The starting design is an 80-residue minibinder set against a periplasmic or secreted protein from Gammaproteobacteria, possibly a single domain of it.

Target sequence: MKTKLVALLVCSMTFVALADTKAVKTVTVSGSAIMQAKPDAVRLTMQIQQSSEKVSDAKQKVDEQVAALTKALRKLGVKDDQLNNAPLRIQQDYQHDPERKLPQRYQVSRDIVVSLNDLSLYSTVLQQAADLGVTQMNQAEFLVSGSDELYQKALQQAFTHAKTKASLLAQANGLKLGSAQKINEQGYAPAPVMKMTRAMSDSAEVSFGQTDIRAEVSVEFEMNSH

Starting binder sequence: MEFIKLSDRRFLARYIEDGKNRVLEAIVDYFKGASSEKPNKQLVMVSHLDDPRLSPLLFFYPLDSDVREIALESIRKVIS

Structure prediction before any mutation:
């Protein structure tokens, strides 16, 4: 009497889950590139400030000075889209004498941001600001007007630099470079380079070196068999 | 704050902020506005010697201002 049990063994052999995928080999590299440019634009922040016992008196003077400054800048060819007036600020001017009840004073101020696309105007704008009651100027930011396009070029070159390094490492490991799996951009904003001369009394002479527009990336590439 | 005179029209300030050593330089010069043929203002330029990424700040003062006083006042404005 012969029994046939072969069918059950065949079914148990067909459950092979082929989830055994090979781990993808990867290499992580950094790449960088620099594009050089001279500044050709400037952004100025100017402050006009007045103090008074009456907010209305200080506000009137600030408004008059802002109007005069704006008019002077327009005569120089500065357009409305190159001017940004911050909201009026009103603060208590805290000079407290606890033994004397002094009248409260108020400080009224407005910041004016001016963008100049012509660096030759910088000295003239500075001289106008001095005459028209600007009390201080925060940070002249010298800029490269085409910096976004240069940064895009630097990004492309930074990636190419990373890819070249990754390819060399893959070849040293006996593999071919595959596709990029992960790309991280390391943000970088170039600092403006400004050199002012000592002769600020008659006309400011500003001397510029080149500034660096730097891009940096970190890239993870697959490596594949030949 | 340590305030140091380097010359008649140049000053330093040293101080500690958030555990970092800060160094400011104030240079005081005469300045000619647009409406004048000769200097009618004084200008103080405050530079961050400890951090060259920061642009200088400029302050205008009356021509008859005391040089040491306006240098110190400008430095205090930058620190605050």
């Amino acid at each position: 009497m012969k029994t046939k049990l072969v069918a059950l063994l065949v079914c148990s052999m067909t459950f092979v889950a082929l989830a055994d995928t090979k781990a993808v080999k990867t290499v992580t590299v950094s790449g960088s590139a620099i594009m050089q440019a001279k500044p050709d634009a400037v952004r100025l922040t100017m402050q006009i400030q007045q103090s008074s016992e009456k907010v209305s008196d200080a506000k009137q003077k600030v408004d008059e000075q802002v109007a005069a400054l704006t008019k002077a800048l327009r005569k120089l060819g500065v357009k409305d889209d190159q001017l940004n007036n911050a909201p009026l600020r009103i603060q208590q001017d805290y000079q407290h004498d606890p033994e004397r009840k002094l009248p409260q004073r108020y400080q009224v101020s407005r910041d004016i941001v001016v963008s100049l696309n012509d660096l030759s105007l910088y000295s003239t704008v500075l001289q106008q600001a001095a005459d028209l009651g600007v009390t201080q100027m925060n940070q002249a930011e010298f800029l490269v007007s085409g910096s976004d396009e240069l940064y895009q070029k630097a990004l492309q070159q930074a990636f190419t630099h990373a890819k070249t390094k990754a390819s060399l490492l893959a070849q040293a490991n006996g593999l071919k470079l595959g596709s990029a799996q992960k790309i991280n951009e390391q943000g970088y904003a170039p600092a403006p380079v400004m050199k002012m001369t000592r002769a600020m009394s008659d006309s400011a002479e500003v001397s510029f070196g080149q500034t660096d527009i730097r891009a940096e990336v970190s890239v993870e590439f697959e490596m594949n068999s030949h | 704050m340590e305030f140091i005179k380097l010359s008649d029209r140049r000053f330093l300030a040293r101080y500690i902020e958030d555990g970092k050593n800060r160094v400011l330089e104030a240079i005081v010069d005469y300045f000619k506005g647009a409406s004048s043929e000769k200097p009618n203002k004084q200008l103080v330029m405050v530079s961050h010697l400890d951090d060259p990424r920061l642009s200088p700040l400029l302050f205008f003062y009356p021509l008859d201002s005391d040089v040491r006083e306006i240098a110190l006042e400008s430095i205090r404005k930058v620190i605050s």

The binder's fifth strand pairs with a target strand, with L58 and F60 making backbone hydrogen bonds to the target's M137 and T135. The side chains of binder F31 and F60 rest against a target helix, while binder A34, S35 and N40 hydrogen bond to its D131. Binder L43 and M45 lie against the target's M200.

All structures and effects described here are computed, and none has been confirmed by experiment. Each variant mutates the reference, meaning the best design so far, and is compared with it.

What happens when K20E and S35G are made together?

Prediction: The variant ranks lower. Position 20, in the binder's third strand, has no lasting contact with the target as either lysine or glutamate. In the loop, S35 hydrogen bonds to the target's D131, whereas G35 only grazes it. Binder A34 also loses its backbone bond to target Q127, and binder M45 leaves target M200. The loop changes are a plausible cause, although this pair cannot separate the mutations.

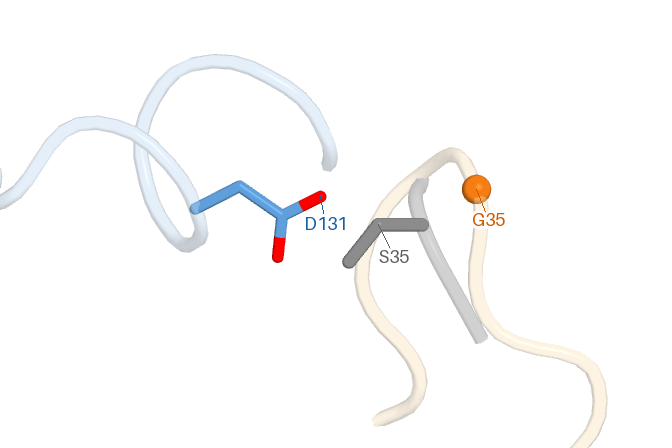
S35G beside the target's D131, with the old side chain in gray, the new one in orange and the target in blue. The close-ups each come from a single predicted structure, whose polar contacts are dashed; the text follows the consensus of the predictions, so the two can differ.

What does S35G do alone?

Prediction: The modelled interface deteriorates. G35 keeps a backbone hydrogen bond to the target's D131 but has no hydroxyl to offer it. The binder's A34 loses its backbone bond to Q127, N40 its bond to D131, and M45 its contact with M200. Glycine's flexibility may unsettle the loop in this setting.

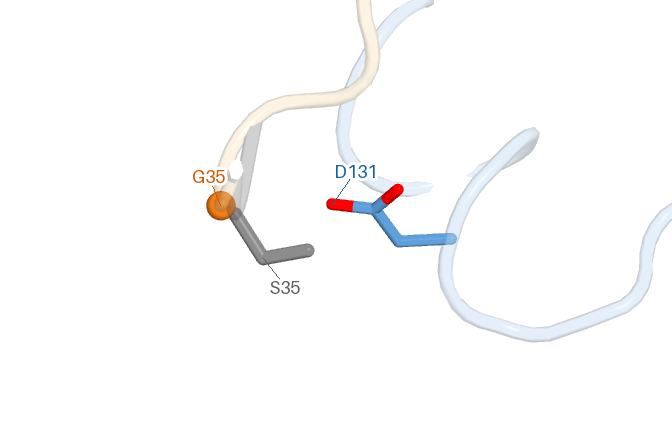
S35G and the target's D131.

How does the binder respond to D29N with F60E?

Prediction: It ranks far lower, and no reliable placement on the target emerges. In the reference, D29 in the third strand only brushes target M200, while F60 sits against A130, V134 and M137. Putting a charge among those nonpolar side chains is probably costly, though D29N may contribute.

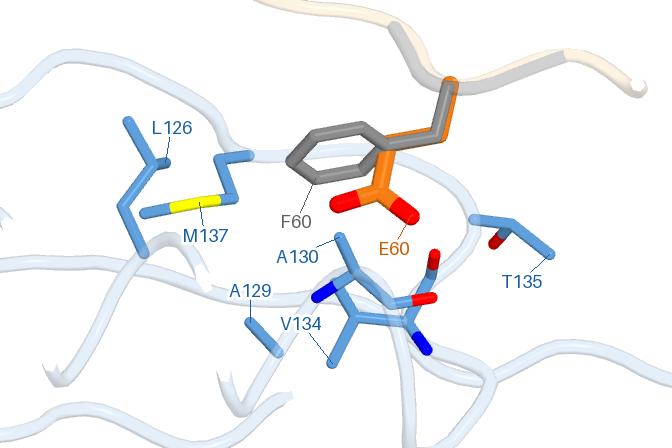
F60E, overlaid on the reference pose, with target L126, A129, A130, V134, T135 and M137.

What about F60S, which puts a small polar residue at that position?

Prediction: Predicted binding is greatly reduced, and the binder's position becomes uncertain. Serine could in principle keep the backbone bond to target T135, but it cannot cover A130, V134 and M137 as the ring does. This single mutation suggests that the strand pairing needs support from side-chain packing.

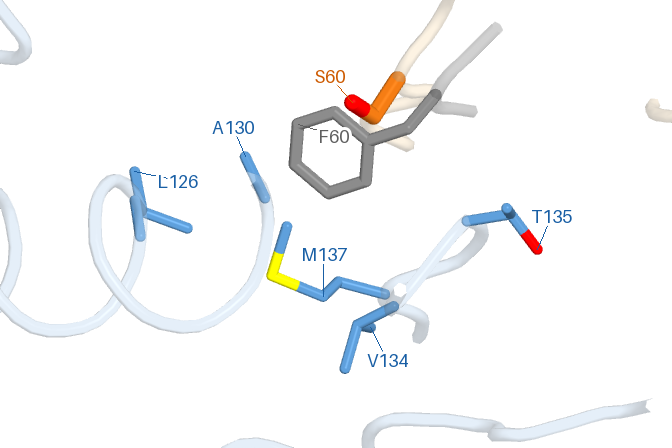
F60S among target L126, A130, V134, T135 and M137.

How does F60L fare alongside S55M?

Prediction: This is a much poorer predicted binder, with no dependable pose. The original S55, in a loop, makes only glancing contact with target Q139. Leucine keeps position 60 hydrophobic but is smaller than phenylalanine and lacks its flat face. Size and shape may therefore matter there, although the bulkier M55 could share the blame.

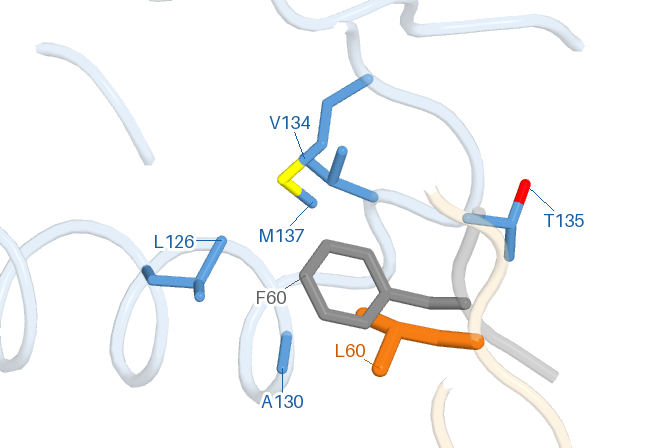
F60L with target L126, A130, V134, T135 and M137.

What follows from A34T in the loop beside the target helix?

Prediction: The mutation is expected to hurt. A34 lies against the target's Q127 and Q128, and its backbone bonds to Q127 and D131. T34 retains only the packing against Q127. Binder S35 and N40 each lose a bond to D131, and M45 leaves M200. Threonine branches close to the backbone, which may disfavor the shape this loop needs.

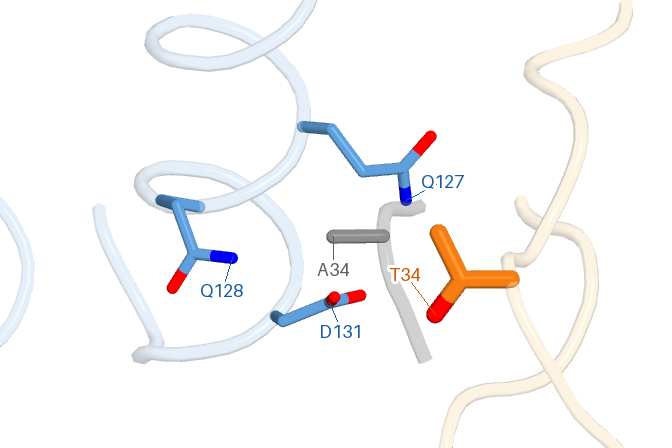
A34T next to target Q127, Q128 and D131.

What if F31W and G33A enlarge two nearby residues?

Prediction: The modelled interface deteriorates sharply, leaving no trustworthy arrangement of the chains. F31, in the third strand, normally meets the target's L126, Q127 and A130, and loop residue G33 skims Q127 and D131. Tryptophan may crowd the helix, or alanine may restrict a turn that glycine allows. Their effects cannot be told apart here.

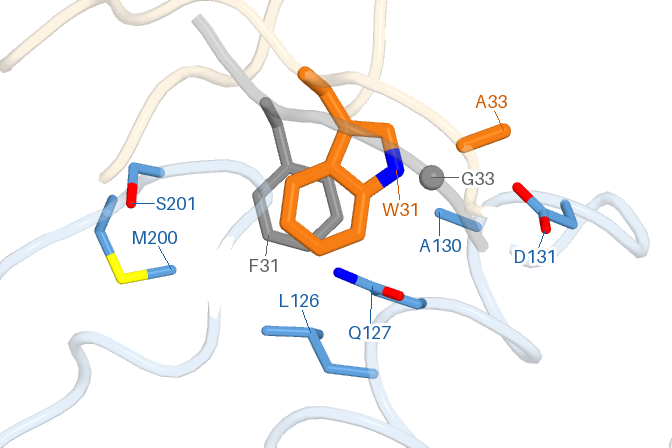
F31W and G33A with target L126, Q127, A130, D131, M200 and S201.

How does S35N compare with the serine?

Prediction: Predicted binding is essentially unchanged, and the reference stays. N35 keeps the backbone hydrogen bond to target D131 without the side-chain bond that serine makes. That bond thus appears dispensable, so the earlier cost of glycine may have more to do with loop shape.

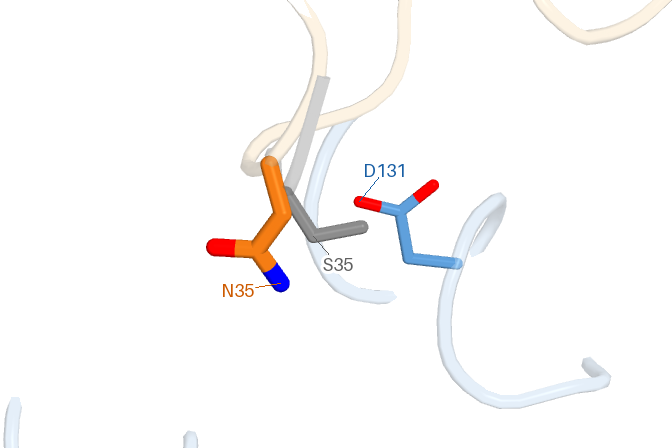
S35N beside target D131.

What is the effect of F31N?

Prediction: The variant ranks far lower and cannot be placed with confidence. A short polar amide replaces the ring that rests on target L126, Q127 and A130. With no other mutation present, the likely lesson is that this face of the helix needs a nonpolar partner.

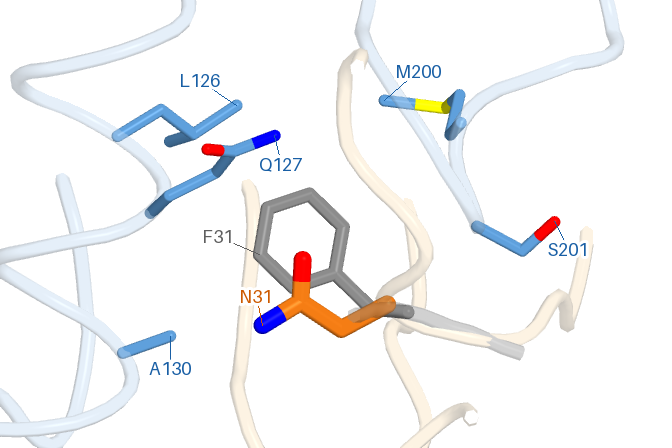
F31N, superposed on the reference pose, with target L126, Q127, A130, M200 and S201.

What does N40Q do in the binder's fourth strand?

Prediction: It gives a poorer predicted binder. N40 hydrogen bonds to the target's D131, whereas Q40 finds no stable partner. The backbone bond from binder A34 to Q127 and a bond from binder S35 to D131 also disappear. Glutamine offers the same amide one carbon farther out, so reach seems to matter as much as chemistry.

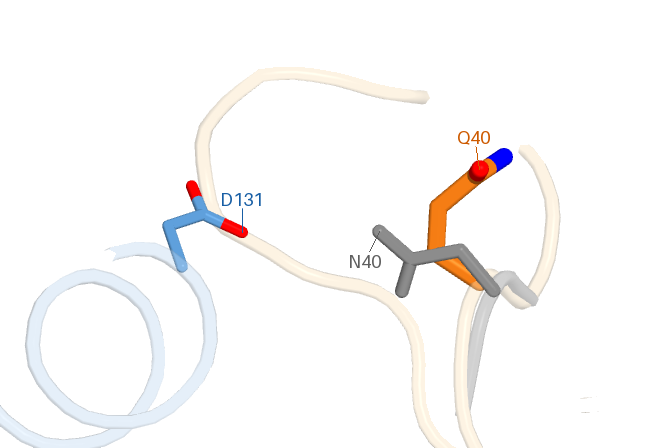
N40Q and target D131.

What happens with L57N in the fifth strand?

Prediction: The modelled interface improves, and this variant becomes the reference. Like leucine, N57 lies against the target's N138, but it adds a hydrogen bond to the backbone of Q139. An amide plausibly suits this polar stretch better than a hydrocarbon. Elsewhere, binder H48 bonds to Q139, R53 meets V193 and P56 meets M196, while L43 and M45 leave M200. The benefit may therefore extend beyond the local bond.

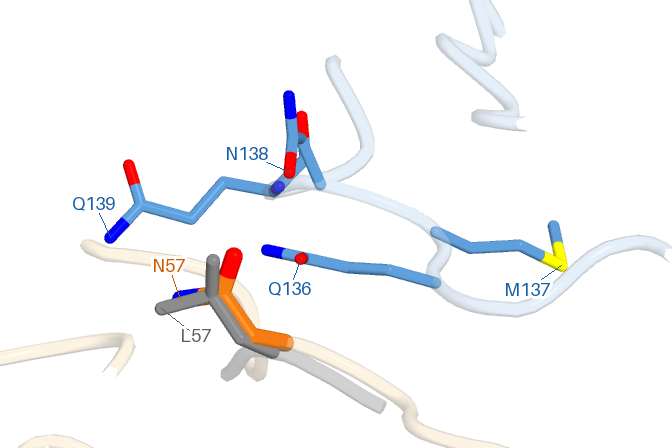
L57N along target Q136, M137, N138 and Q139.

With N57 in place, how do F31A and G33N fare?

Prediction: Predicted binding is much reduced, and no pose is reliable. In this reference, F31 reaches the target's A204 as well as L126, Q127 and A130, while G33 lightly touches the helix. Alanine probably leaves much of the ring's space empty, but replacing the loop glycine could also be disruptive.

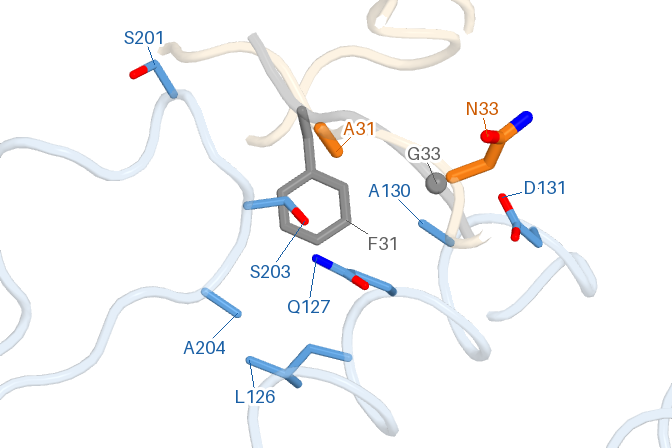
F31A and G33N with target L126, Q127, A130, D131, S201, S203 and A204.

What comes of combining S55K and L58N?

Prediction: The pair is expected to hurt badly. S55 now lies against target Q139 and A140 and bonds to the A140 backbone, whereas K55 merely brushes Q139 and E141. N58 preserves the backbone bond to M137 but loses leucine's packing against L126 and M137. Binder P56 gains contact with Q139, yet H48, R53 and N57 lose contacts with Q139, V193 and N138, respectively. Either mutation could be responsible, but intact backbone pairing at position 58 does not seem sufficient.

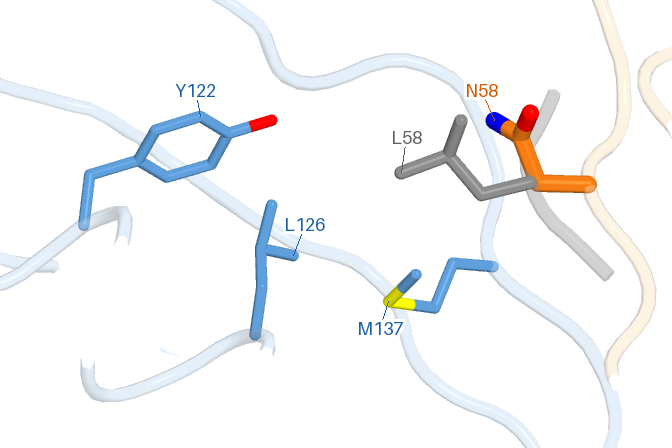
L58N near target Y122, L126 and M137.

What if F31A is paired with K41I?

Prediction: The variant ranks far lower, with its position on the target unresolved. It removes the F31 ring and replaces K41, a fourth-strand residue that rests on target A130. The poor result for both variants containing A31 points toward lost packing there, though neither tests alanine alone.

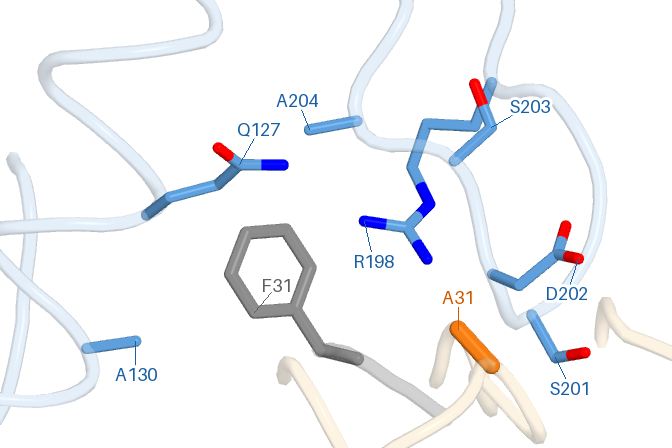
F31A, laid over the reference pose, with target Q127, A130, R198 and S201 through A204.

How do F31I and S35G behave together?

Prediction: The variant is a better predicted binder and becomes the reference. I31 keeps only L126 among the ring's target partners, and G35 keeps only the backbone bond to D131. The binder shifts, bringing its I27 against target M196 and its Y30 into backbone pairing with A204. Binder R9 also approaches the like-charged R198, while H48 loses its bond to Q139, R53 its contact with V193, and S55 its bond to A140.

Isoleucine is nonpolar and well suited to strands, and it may permit this new fit. Since S35G alone ranked lower in the starting design, F31I is the likelier source of the gain, but neither is tested separately alongside N57.

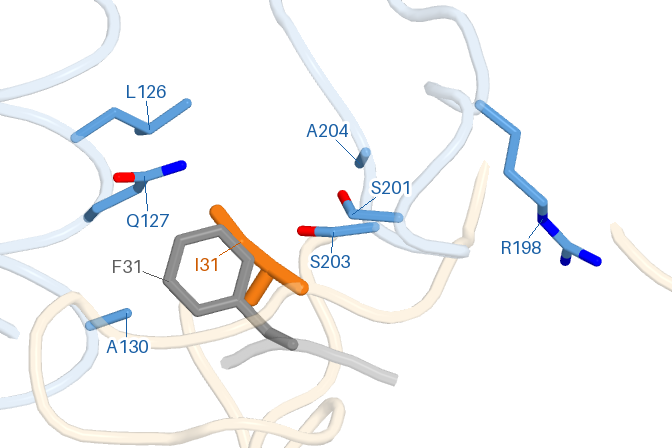
F31I with target L126, Q127, A130, R198, S201, S203 and A204.

What do I27V and A34R change?

Prediction: The ranking is about the same, so neither is kept. V27, in the third strand, rests on target M196 just as isoleucine does. R34 preserves alanine's packing and backbone bonds at the helix, and adds packing and a hydrogen bond at T124. Position 34 evidently has room for a long side chain, although the extra contacts bring no clear gain in this pair.

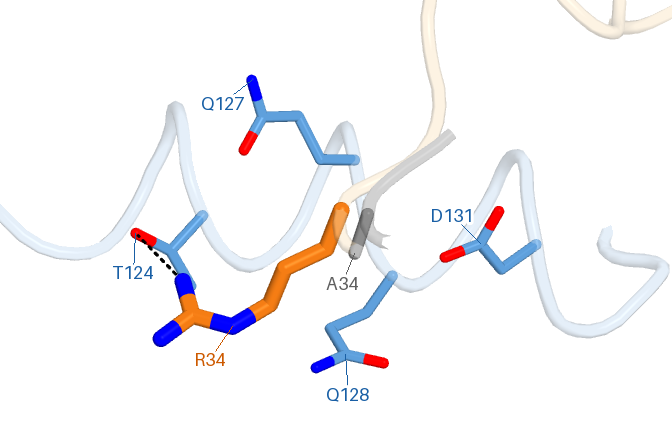
A34R beside target T124, Q127, Q128 and D131.

And what does A34S do?

Prediction: The modelled interface holds about level, and the reference stays. S34 keeps the backbone bonds to target Q127 and D131, gives up packing against Q128, and adds hydrogen bonds to Q128 and D131. These may simply replace bonds to water. Unlike threonine, which was tried in the starting design, serine and arginine do not branch near the backbone, which may explain their tolerance.

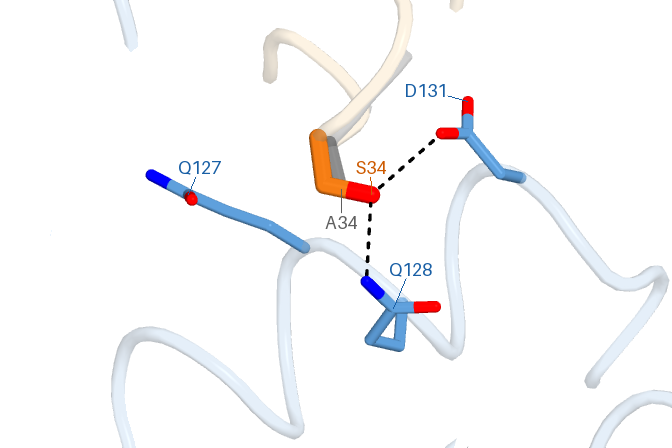
A34S with target Q127, Q128 and D131.

What is the effect of P39Y in the loop before the fourth strand?

Prediction: Predicted binding is strongly reduced. P39 only grazes target D202, and Y39 makes no lasting contact. The binder shifts, losing I27's packing on M196, Y30's pairing with A204 and K32's backbone bond to S203. In exchange, binder S55 and N57 bond to the backbones of A140 and Q139, and L58 meets M196. The local contacts do not explain so large a drop, but proline's rigidity may help position the loop.

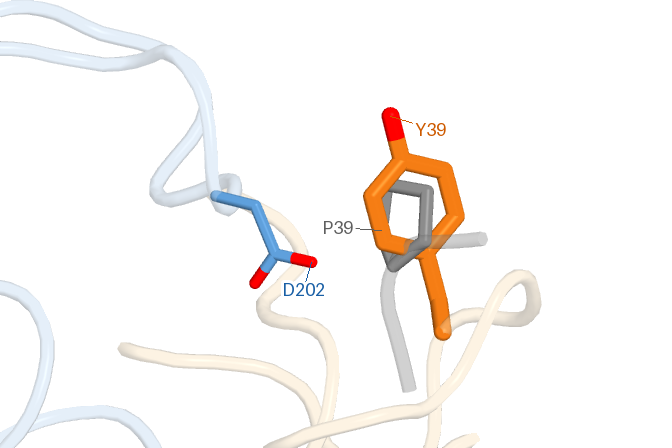
P39Y and target D202.

The best design overall carries L57N, F31I and S35G. It ranks far higher than the start, and its interface is modelled with confidence.

Final binder sequence: MEFIKLSDRRFLARYIEDGKNRVLEAIVDYIKGAGSEKPNKQLVMVSHLDDPRLSPNLFFYPLDSDVREIALESIRKVIS

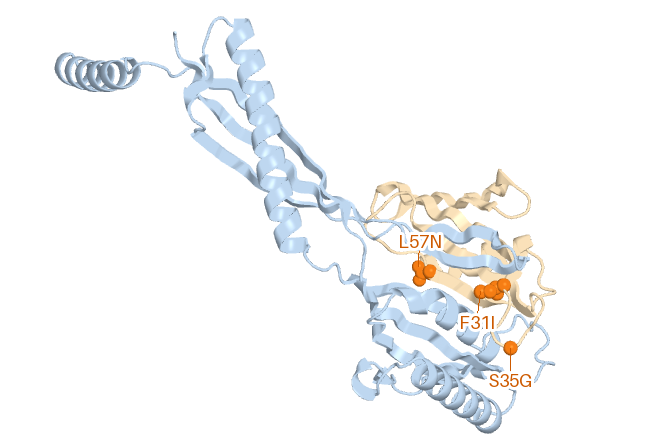
The final complex, with the target in pale blue, the binder in pale orange and the side chains that differ from the start as orange spheres.

For this target, the predictions favor strand pairing supported by nonpolar packing. Binder L58 and F60 pair with the target's M137 and T135, and in the final pose F60 covers L126, A129, A130 and V134. Keep these side chains large and hydrophobic, preferably with phenylalanine at 60. Position 57 favors asparagine over leucine, and its final hydrogen bond is to target N138.

Binder position 31 favors a substantial nonpolar side chain against target L126, with isoleucine in the best design. Variants with alanine, asparagine or tryptophan there all rank far lower, though only asparagine is tested alone. Nearby, binder Y30 pairs with target A204, D29 forms a salt bridge with R198, and I27, L43 and M45 gather around M196.

Around the target's Q127 and D131, the predictions favor preserving the backbone bonds of binder residues 34 and 35 and the short amide of N40. Position 34 accepts alanine, serine or arginine, while the value of glycine at 35 appears to depend on the rest of the design. Avoid threonine at 34, glutamine at 40 and tyrosine in place of P39, and do not assume that an added hydrogen bond will improve predicted binding.